# A minibinder on a YqgF/RNase H-like domain

An arginine stands on one helix of this target, offering a positive charge right beside a patch of leucines and alanines. The target is a bacterial YqgF/RNase H-like domain-containing protein, and the site runs from that helix through a loop to a neighbouring strand. All structures and binding effects described here were computed, not measured in a laboratory.

Target sequence: MNTVPVVLAVDPGSDKIGWAVVGYDLRTYEQGIAFVSEFHRVVRRIIAERRPEVMVMGAGTAGALVLRVLADLQIDLPVRIGDEVGSTAEARRRYFADHPPTGLWRLVPLGLQIPPRPVDDYAAVIIGERYIRTNGLAMAGT

Starting binder, a 74-residue minibinder: MSRRERDEVLELFALALEAMDDDLDRAIAFLERQRARGLSTPFARYLIRLFRNGRREEVRRLIEDFREYRRRRQ

The two are predicted to dock like this:
């Protein structure tokens, strides 16, 4: 079976890195959060198992940490800067769509709720999807 | 060439410079190794040509101007 092409999307943070493998079919094949010290293992595994065409990365200063990992490991995976505008707010909405509030929390507007864990993996999914929508094309909701 | 394309290039150069501890030689070498299709833009080639022709301070200044521009918009 032919495998859909994928990208490795990255939302870099100073201490933890959100990552996601997003296909040109706009499906998320994997997502997770890794400590910066462990991210090299994630990158090597994803390259070996998924053969992403590109890494799409958020532009914050923590992105330098990701580039350093690629340089230290001499990884040739191309890097593009992704669109992360409003990605944190959207990541929070995606988290709550997957994990709806329960009990008394249903009375609180979602904008005032804070996810009980980091959502950097959801931010990475959004970055990947935006890249594919802009550069992928055959995907457009078909 | 669009402004978005130019800003992406400058962002990559700025991040690479930070990743290589402000060593422009190492940053350029790293970016050249990653010169996949995304860094083949005329602007990226222009910056690398400036660097190779001994105009390192001009390249650094362009990157620093972009860092300042970005900082003001945050």
């Amino acid at each position: 079976m032919n495998t859909v092409p994928v990208v490795l999307a990255v939302d870099p943070g100073s201490d933890k890195i959100g990552w996601a493998v997003v296909g040109y079919d706009l499906r998320t094949y994997e997502q997770g959060i890794a400590f910066v010290s462990e991210f090299h293992r994630v990158v090597r595994r994803i390259i070996a198992e998924r053969r992403p065409e590109v890494m799409v990365m958020g532009a914050g200063t923590a992105g330098a940490l990701v580039l350093r990992v690629l340089a230290d490991l001499q990884i040739d995976l191309p890097v593009r800067i992704g669109d992360e505008v409003g990605s944190t707010a959207e990541a929070r909405r995606r988290y709550f769509a997957d994990h709806p509030p329960t009990g008394l929390w249903r009375l609180v507007p979602l904008g005032l709720q804070i996810p009980p864990r980091p959502v950097d993996d959801y931010a990475a999914v959004i970055i990947g999807e935006r890249y594919i929508r802009t550069n992928g094309l055959a995907m457009a909701g078909t | 060439m669009s402004r978005r394309e130019r800003d992406e290039v400058l962002e990559l150069f700025a991040l690479a410079l930070e990743a290589m501890d402000d060593d422009l030689d190492r940053a350029i070498a790293f970016l050249e190794r990653q010169r996949a299709r995304g860094l083949s833009t005329p602007f990226a080639r222009y910056l690398i040509r400036l660097f190779r022709n001994g105009r390192r301070e001009e390249v650094r200044r362009l990157i620093e101007d972009f860092r300042e521009y970005r900082r003001r918009r945050q």

Each mutant was built on the template, meaning the best design so far. Substitutions always refer to the binder.

## The target helix and its flanks

With E18→Y/F30→V, the binder's predicted hold on the target loosened. E18, on the binder's first helix, had rested against target A64, while F30, on the second, covered target L67, L70 and A71. Valine probably cannot fill a phenylalanine's space, though the mutant had no reliable pose to check.

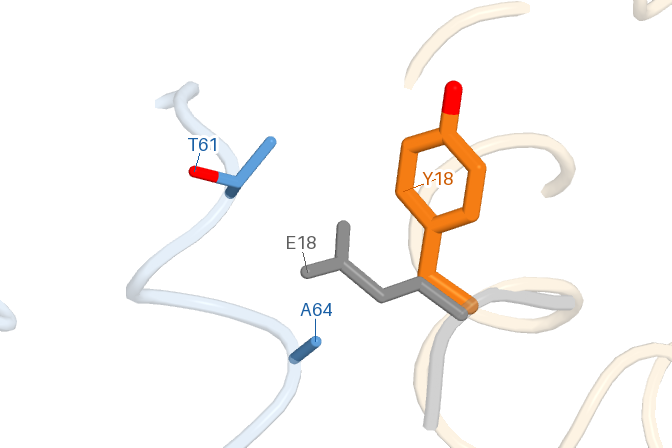
E18→Y near target T61 and A64, with the old side chain in gray, the new one in orange and target residues in blue. Here and below, any dashes link polar atoms that lie close in one sampled model; the discussion ignores those that don't recur across predictions.

E18→Q/F30→K was predicted to bind much more loosely, again without a trustworthy pose. Glutamine is close to glutamate in shape, so suspicion falls on the lysine, which would bring charge to a nonpolar patch.

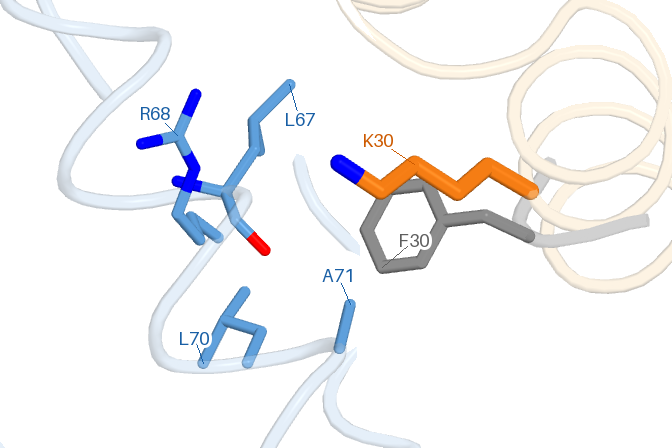
F30→K laid onto the template's pose, with target L67, R68, L70 and A71.

Introducing E11→F/Q34→F had little effect on predicted binding. F11 lay against target A59 and I81, as the glutamate had. F34 traded a hydrogen bond to the target's L77 backbone for packing on L70, L77 and V79, and binder L15 settled onto target L67. The gains may simply have offset the lost bond.

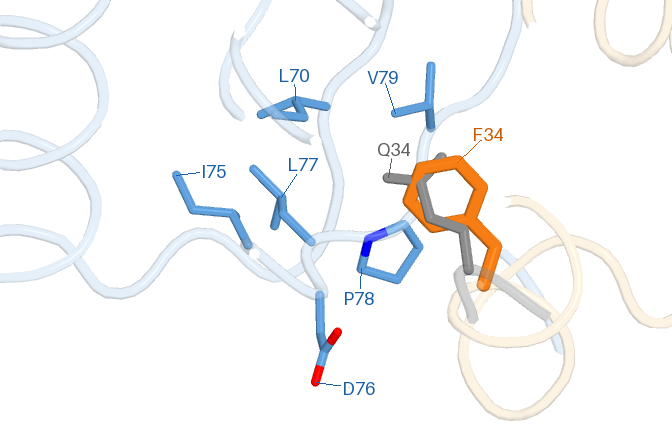
Q34→F beside target L70 and residues I75 through V79.

The A19→K/F30→M mutant was predicted to bind far less strongly than the template, and could not be placed reliably. A19 had nestled against target A64, L67 and R68, its backbone hydrogen-bonded to R68. Lysine would add bulk and a like charge there, while methionine removed the ring at position 30.

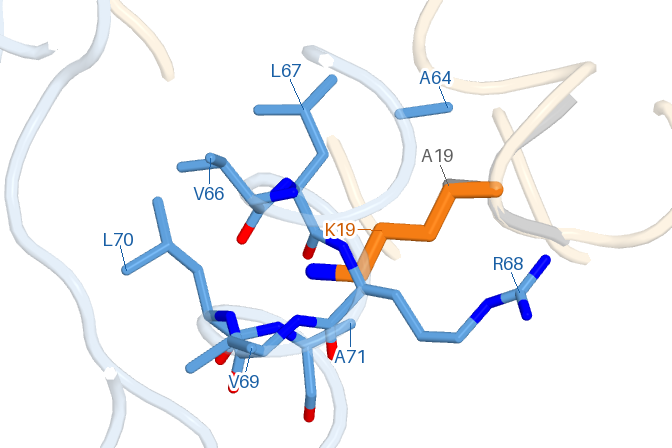
A19→K laid onto the template's pose, with target A64 and V66 through A71.

## Along the binder's first helix

With E11→D/L15→R, the modelled hold loosened sharply, leaving no dependable pose. L15 had only grazed the target around A59, G60 and L67. Arginine may be too long and charged for that shallow surface, and aspartate offers target I81 less packing than glutamate.

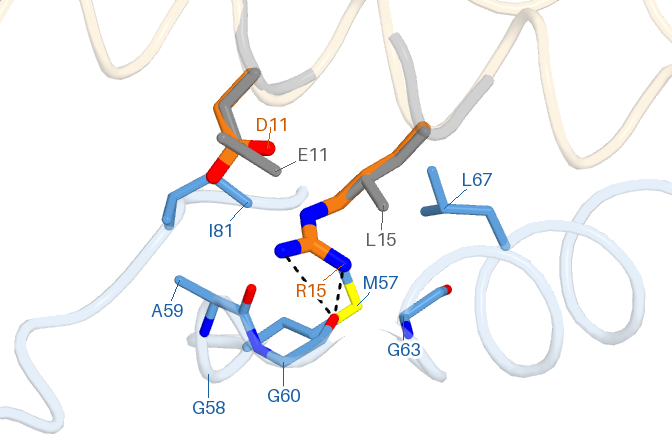
E11→D/L15→R with target M57 through G60, G63, L67 and I81.

L15→Q/A16→S was predicted to bind much like the template. Q15 hydrogen-bonded to the target backbone at G60 and A64 and touched G63, while S16, like the alanine, only brushed L67. Binder Q34 gained a hydrogen bond to target V79 and binder R37 a salt bridge to D76, but F30 slipped off L70 and A71. The template stayed unchanged.

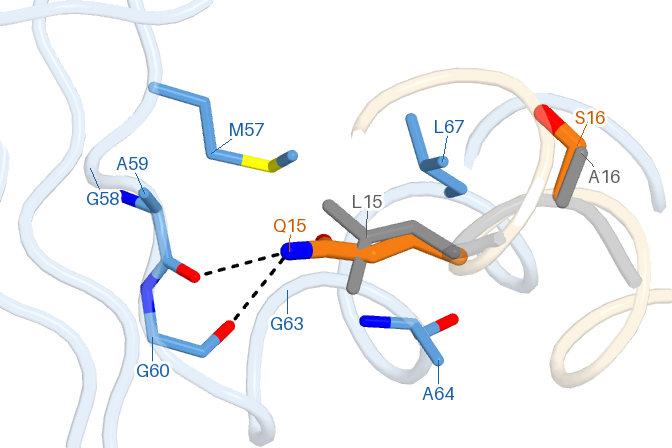
L15→Q/A16→S with target M57 through G60, G63, A64 and L67.

Introducing A19→Q/Q34→I severely impaired predicted binding, and the pose became uncertain. Glutamine could crowd the target helix, and isoleucine has no amide to bond with the target's L77 backbone.

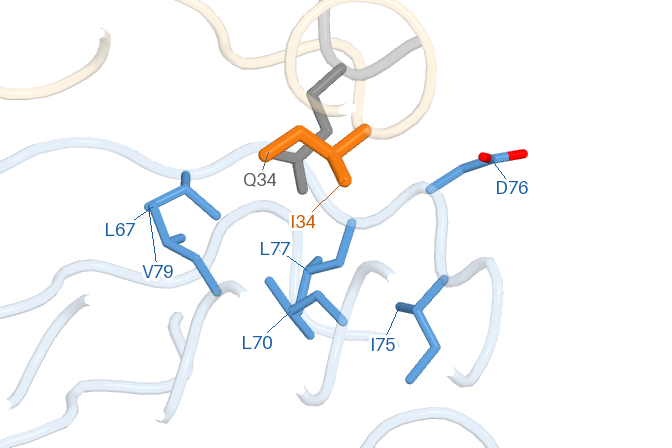
Q34→I laid onto the template's pose, with target L67, L70, I75, D76, L77 and V79.

The E8→L/D21→H mutant was expected to bind less strongly, and also lacked a reliable pose. Binder E8 had formed a salt bridge with target R80, and binder D21, in a loop, another with R68. Removing both acids plausibly left two arginines without partners.

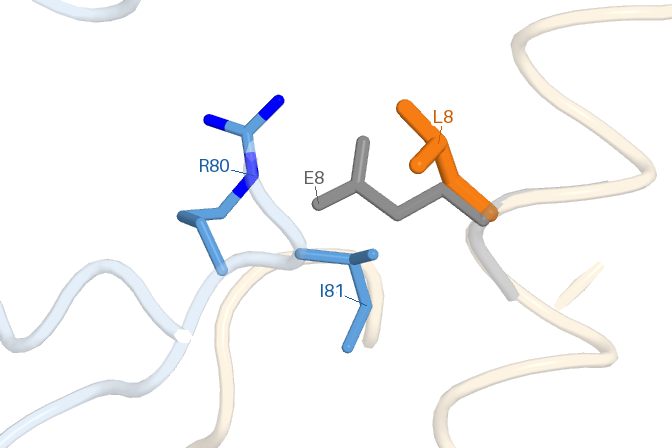
E8→L laid onto the template's pose, beside target R80 and I81.

With A19→M/R33→P, the predicted hold weakened greatly, and no convincing pose emerged. Methionine again put bulk against the target helix. R33 had hardly touched target D76, but proline could disrupt the binder's second helix.

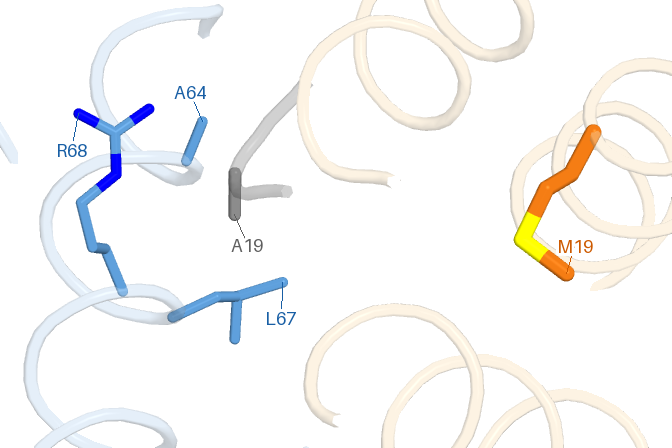
A19→M laid onto the template's pose, with target A64, L67 and R68.

E11→L/L12→I was predicted to bind more tightly and became the template. L11 still packed on target A59 and I81, and I12 on I81. Binder Q34 gained a bond to the V79 backbone, although M20 left target A71 and F30 left L70 and A71. Leucine may suit this nonpolar spot better than glutamate, but the earlier F11 mutant showed no gain, so greasiness alone is an incomplete explanation.

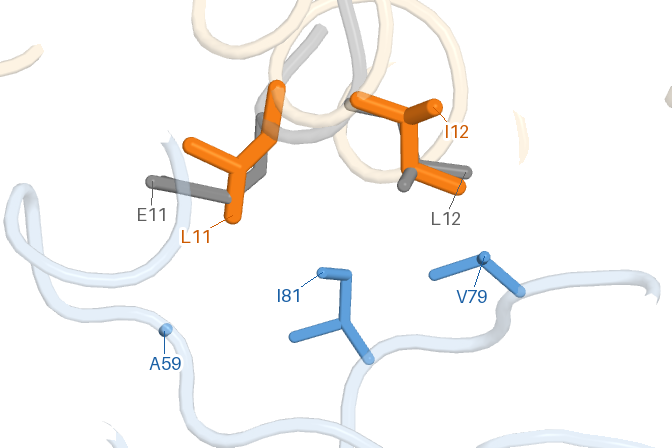
E11→L/L12→I against target A59, V79 and I81.

Introducing A19→G/R35→V greatly improved predicted binding, and both substitutions were carried forward. G19 gave up the alanine's packing but kept the backbone hydrogen bond to target R68, and binder R26 gained a salt bridge to D72. Position 35 made no lasting contact before or after. Glycine may let the helices sit closer, which fits the losses with lysine, glutamine and methionine, though it was never tested alone.

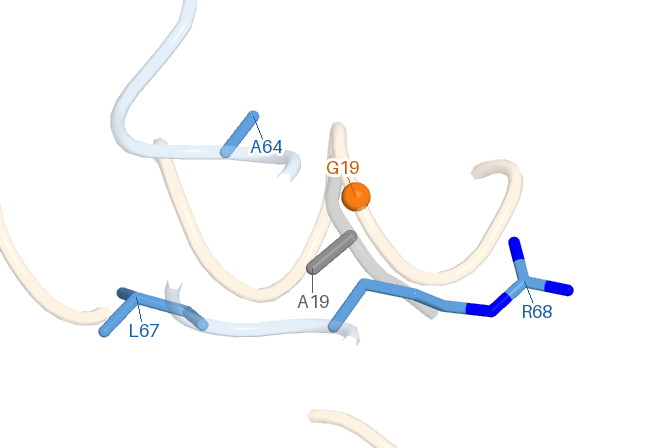
A19→G facing target A64, L67 and R68.

## The second helix, the target loop and the strand

The I12→V/F30→Y mutant was predicted to bind far less strongly than the new template. V12 still reached target I81, but Y30 touched only L67, whereas F30 had by then regained A71. The hydroxyl may fit this nonpolar patch poorly, and the shorter valine could also have cost some packing.

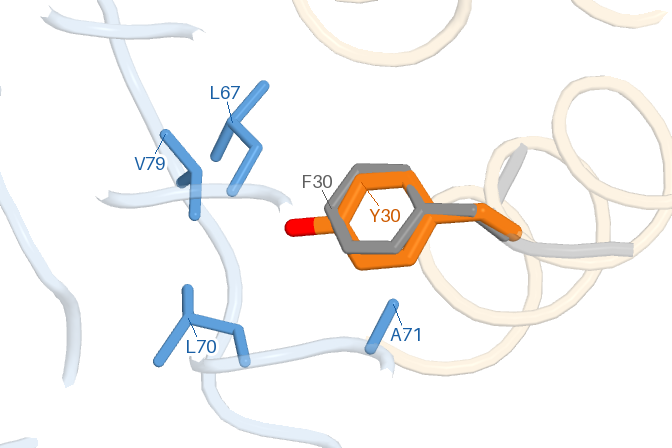
F30→Y with target L67, L70, A71 and V79.

With I28→M/R37→N, the modelled hold tightened, and this mutant became the template. Position 28 had no stable target contact in either form. R37 had packed on target D76 and P78 and formed a salt bridge with D76. N37 stayed against D76 and hydrogen-bonded to its backbone instead. A short amide may fit this loop better, though M28 could have helped through the binder's fold.

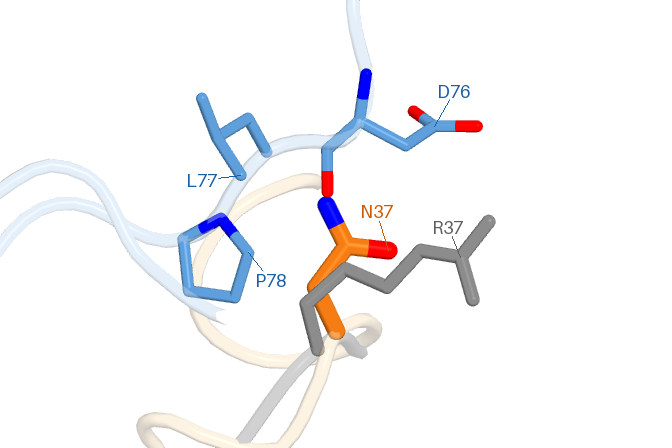
R37→N beside target D76, L77 and P78.

E8→S/L15→V was predicted to bind much more loosely. E8 had packed on target R80 and I81, pairing with the arginine and bonding to the I81 backbone, whereas serine barely reached I81. V15 touched target G63, A64 and L67 in place of leucine's T61 and A64. The lost glutamate contacts seem the likelier cause.

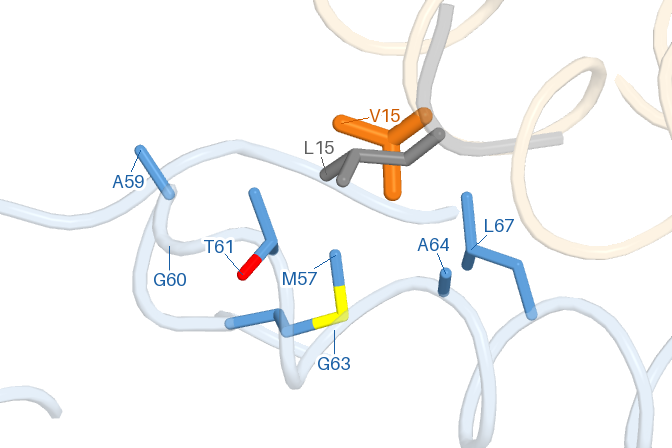
L15→V with target M57, A59, G60, T61, G63, A64 and L67.

Introducing E8→Q/R26→V impaired predicted binding. Q8 kept the packing and backbone bond but lost the salt bridge to target R80. V26 lost the bridge to D72, though it also removed a like charge near R68, and binder M20 gained contact with L67. The two bridges apparently outweighed those benefits.

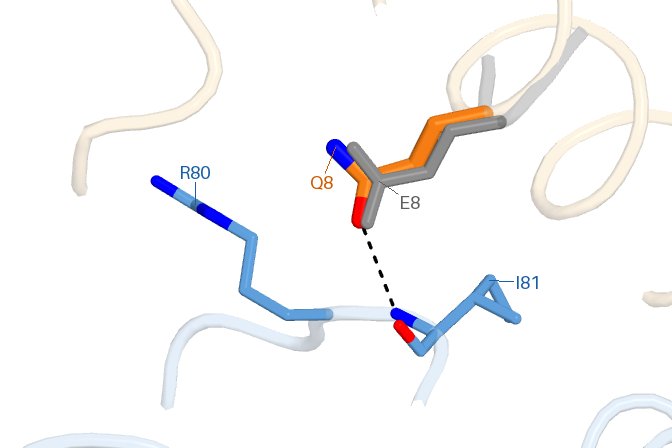
E8→Q beside target R80 and I81.

The R33→F/R70→S mutant was expected to bind far less strongly. In this template, binder R33 packed on target Q74, bonded to its backbone and formed a salt bridge with D76. F33 merely lay against I75 and D76, and binder N37 lost its backbone bond too. Binder R70, on the fourth helix, had only skimmed target A59 and serine lost even that, so the loop's missing polar contacts probably mattered more.

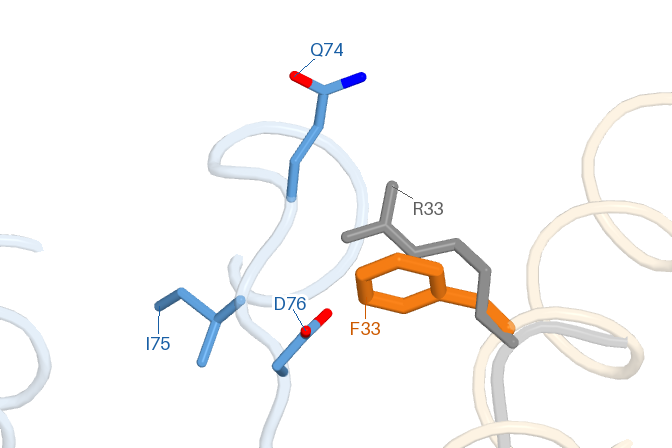
R33→F with target Q74, I75 and D76.

With F30→N/Q34→L, the predicted hold loosened drastically, and no credible pose remained. F30 had covered target L67, L70 and A71, while Q34 bonded to the backbone of L77 and V79 and packed on P78 and V79. The pair would put an amide on the nonpolar patch and remove one from the exposed backbone.

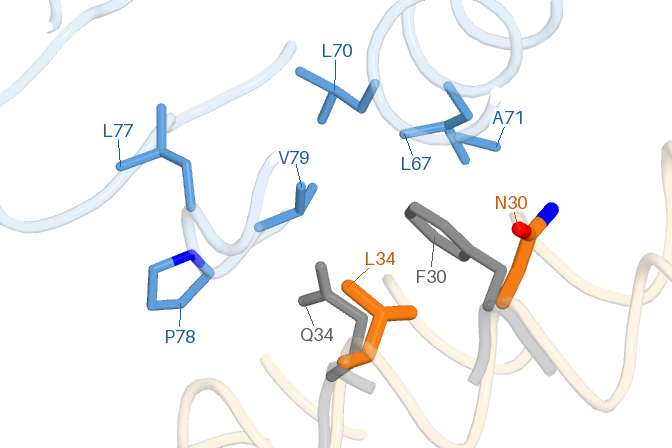
F30→N/Q34→L laid onto the template's pose, with target L67, L70, A71, L77, P78 and V79.

## The whole interface

The best design carried E11→L/L12→I/A19→G/I28→M/R35→V/R37→N. It had a confidently modelled interface and was predicted to bind far better than the starting binder.

Final sequence: MSRRERDEVLLIFALALEGMDDDLDRAMAFLERQVANGLSTPFARYLIRLFRNGRREEVRRLIEDFREYRRRRQ

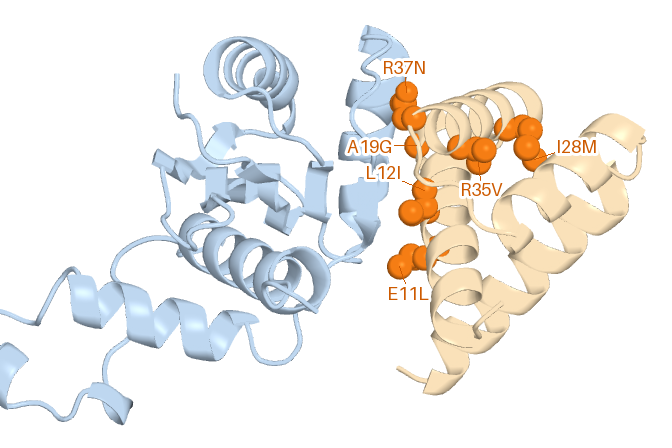
The final complex, with the target in pale blue, the binder in pale orange and side chains that differ from the start as orange spheres.

Because substitutions came in pairs, the lessons for single positions are inferences. The predictions favor phenylalanine at binder position 30, over target L67, L70 and A71, and a tiny residue at 19, with glycine in the best design. Leucine at 11 and isoleucine at 12 suit target I81, while 15 accommodates leucine or glutamine.

Around these, the predictions favor complementary charges: binder E8 for target R80, D21 for R68, R26 for D72 and R33 for D76. Amides at 34 and 37 suit the target's exposed backbone from D76 to V79, although phenylalanine at 34 was tolerated. They argue against bulk at 19, replacing F30, isoleucine or leucine at 34, proline in the second helix, and stripping the charges from E8, D21, R26 or R33.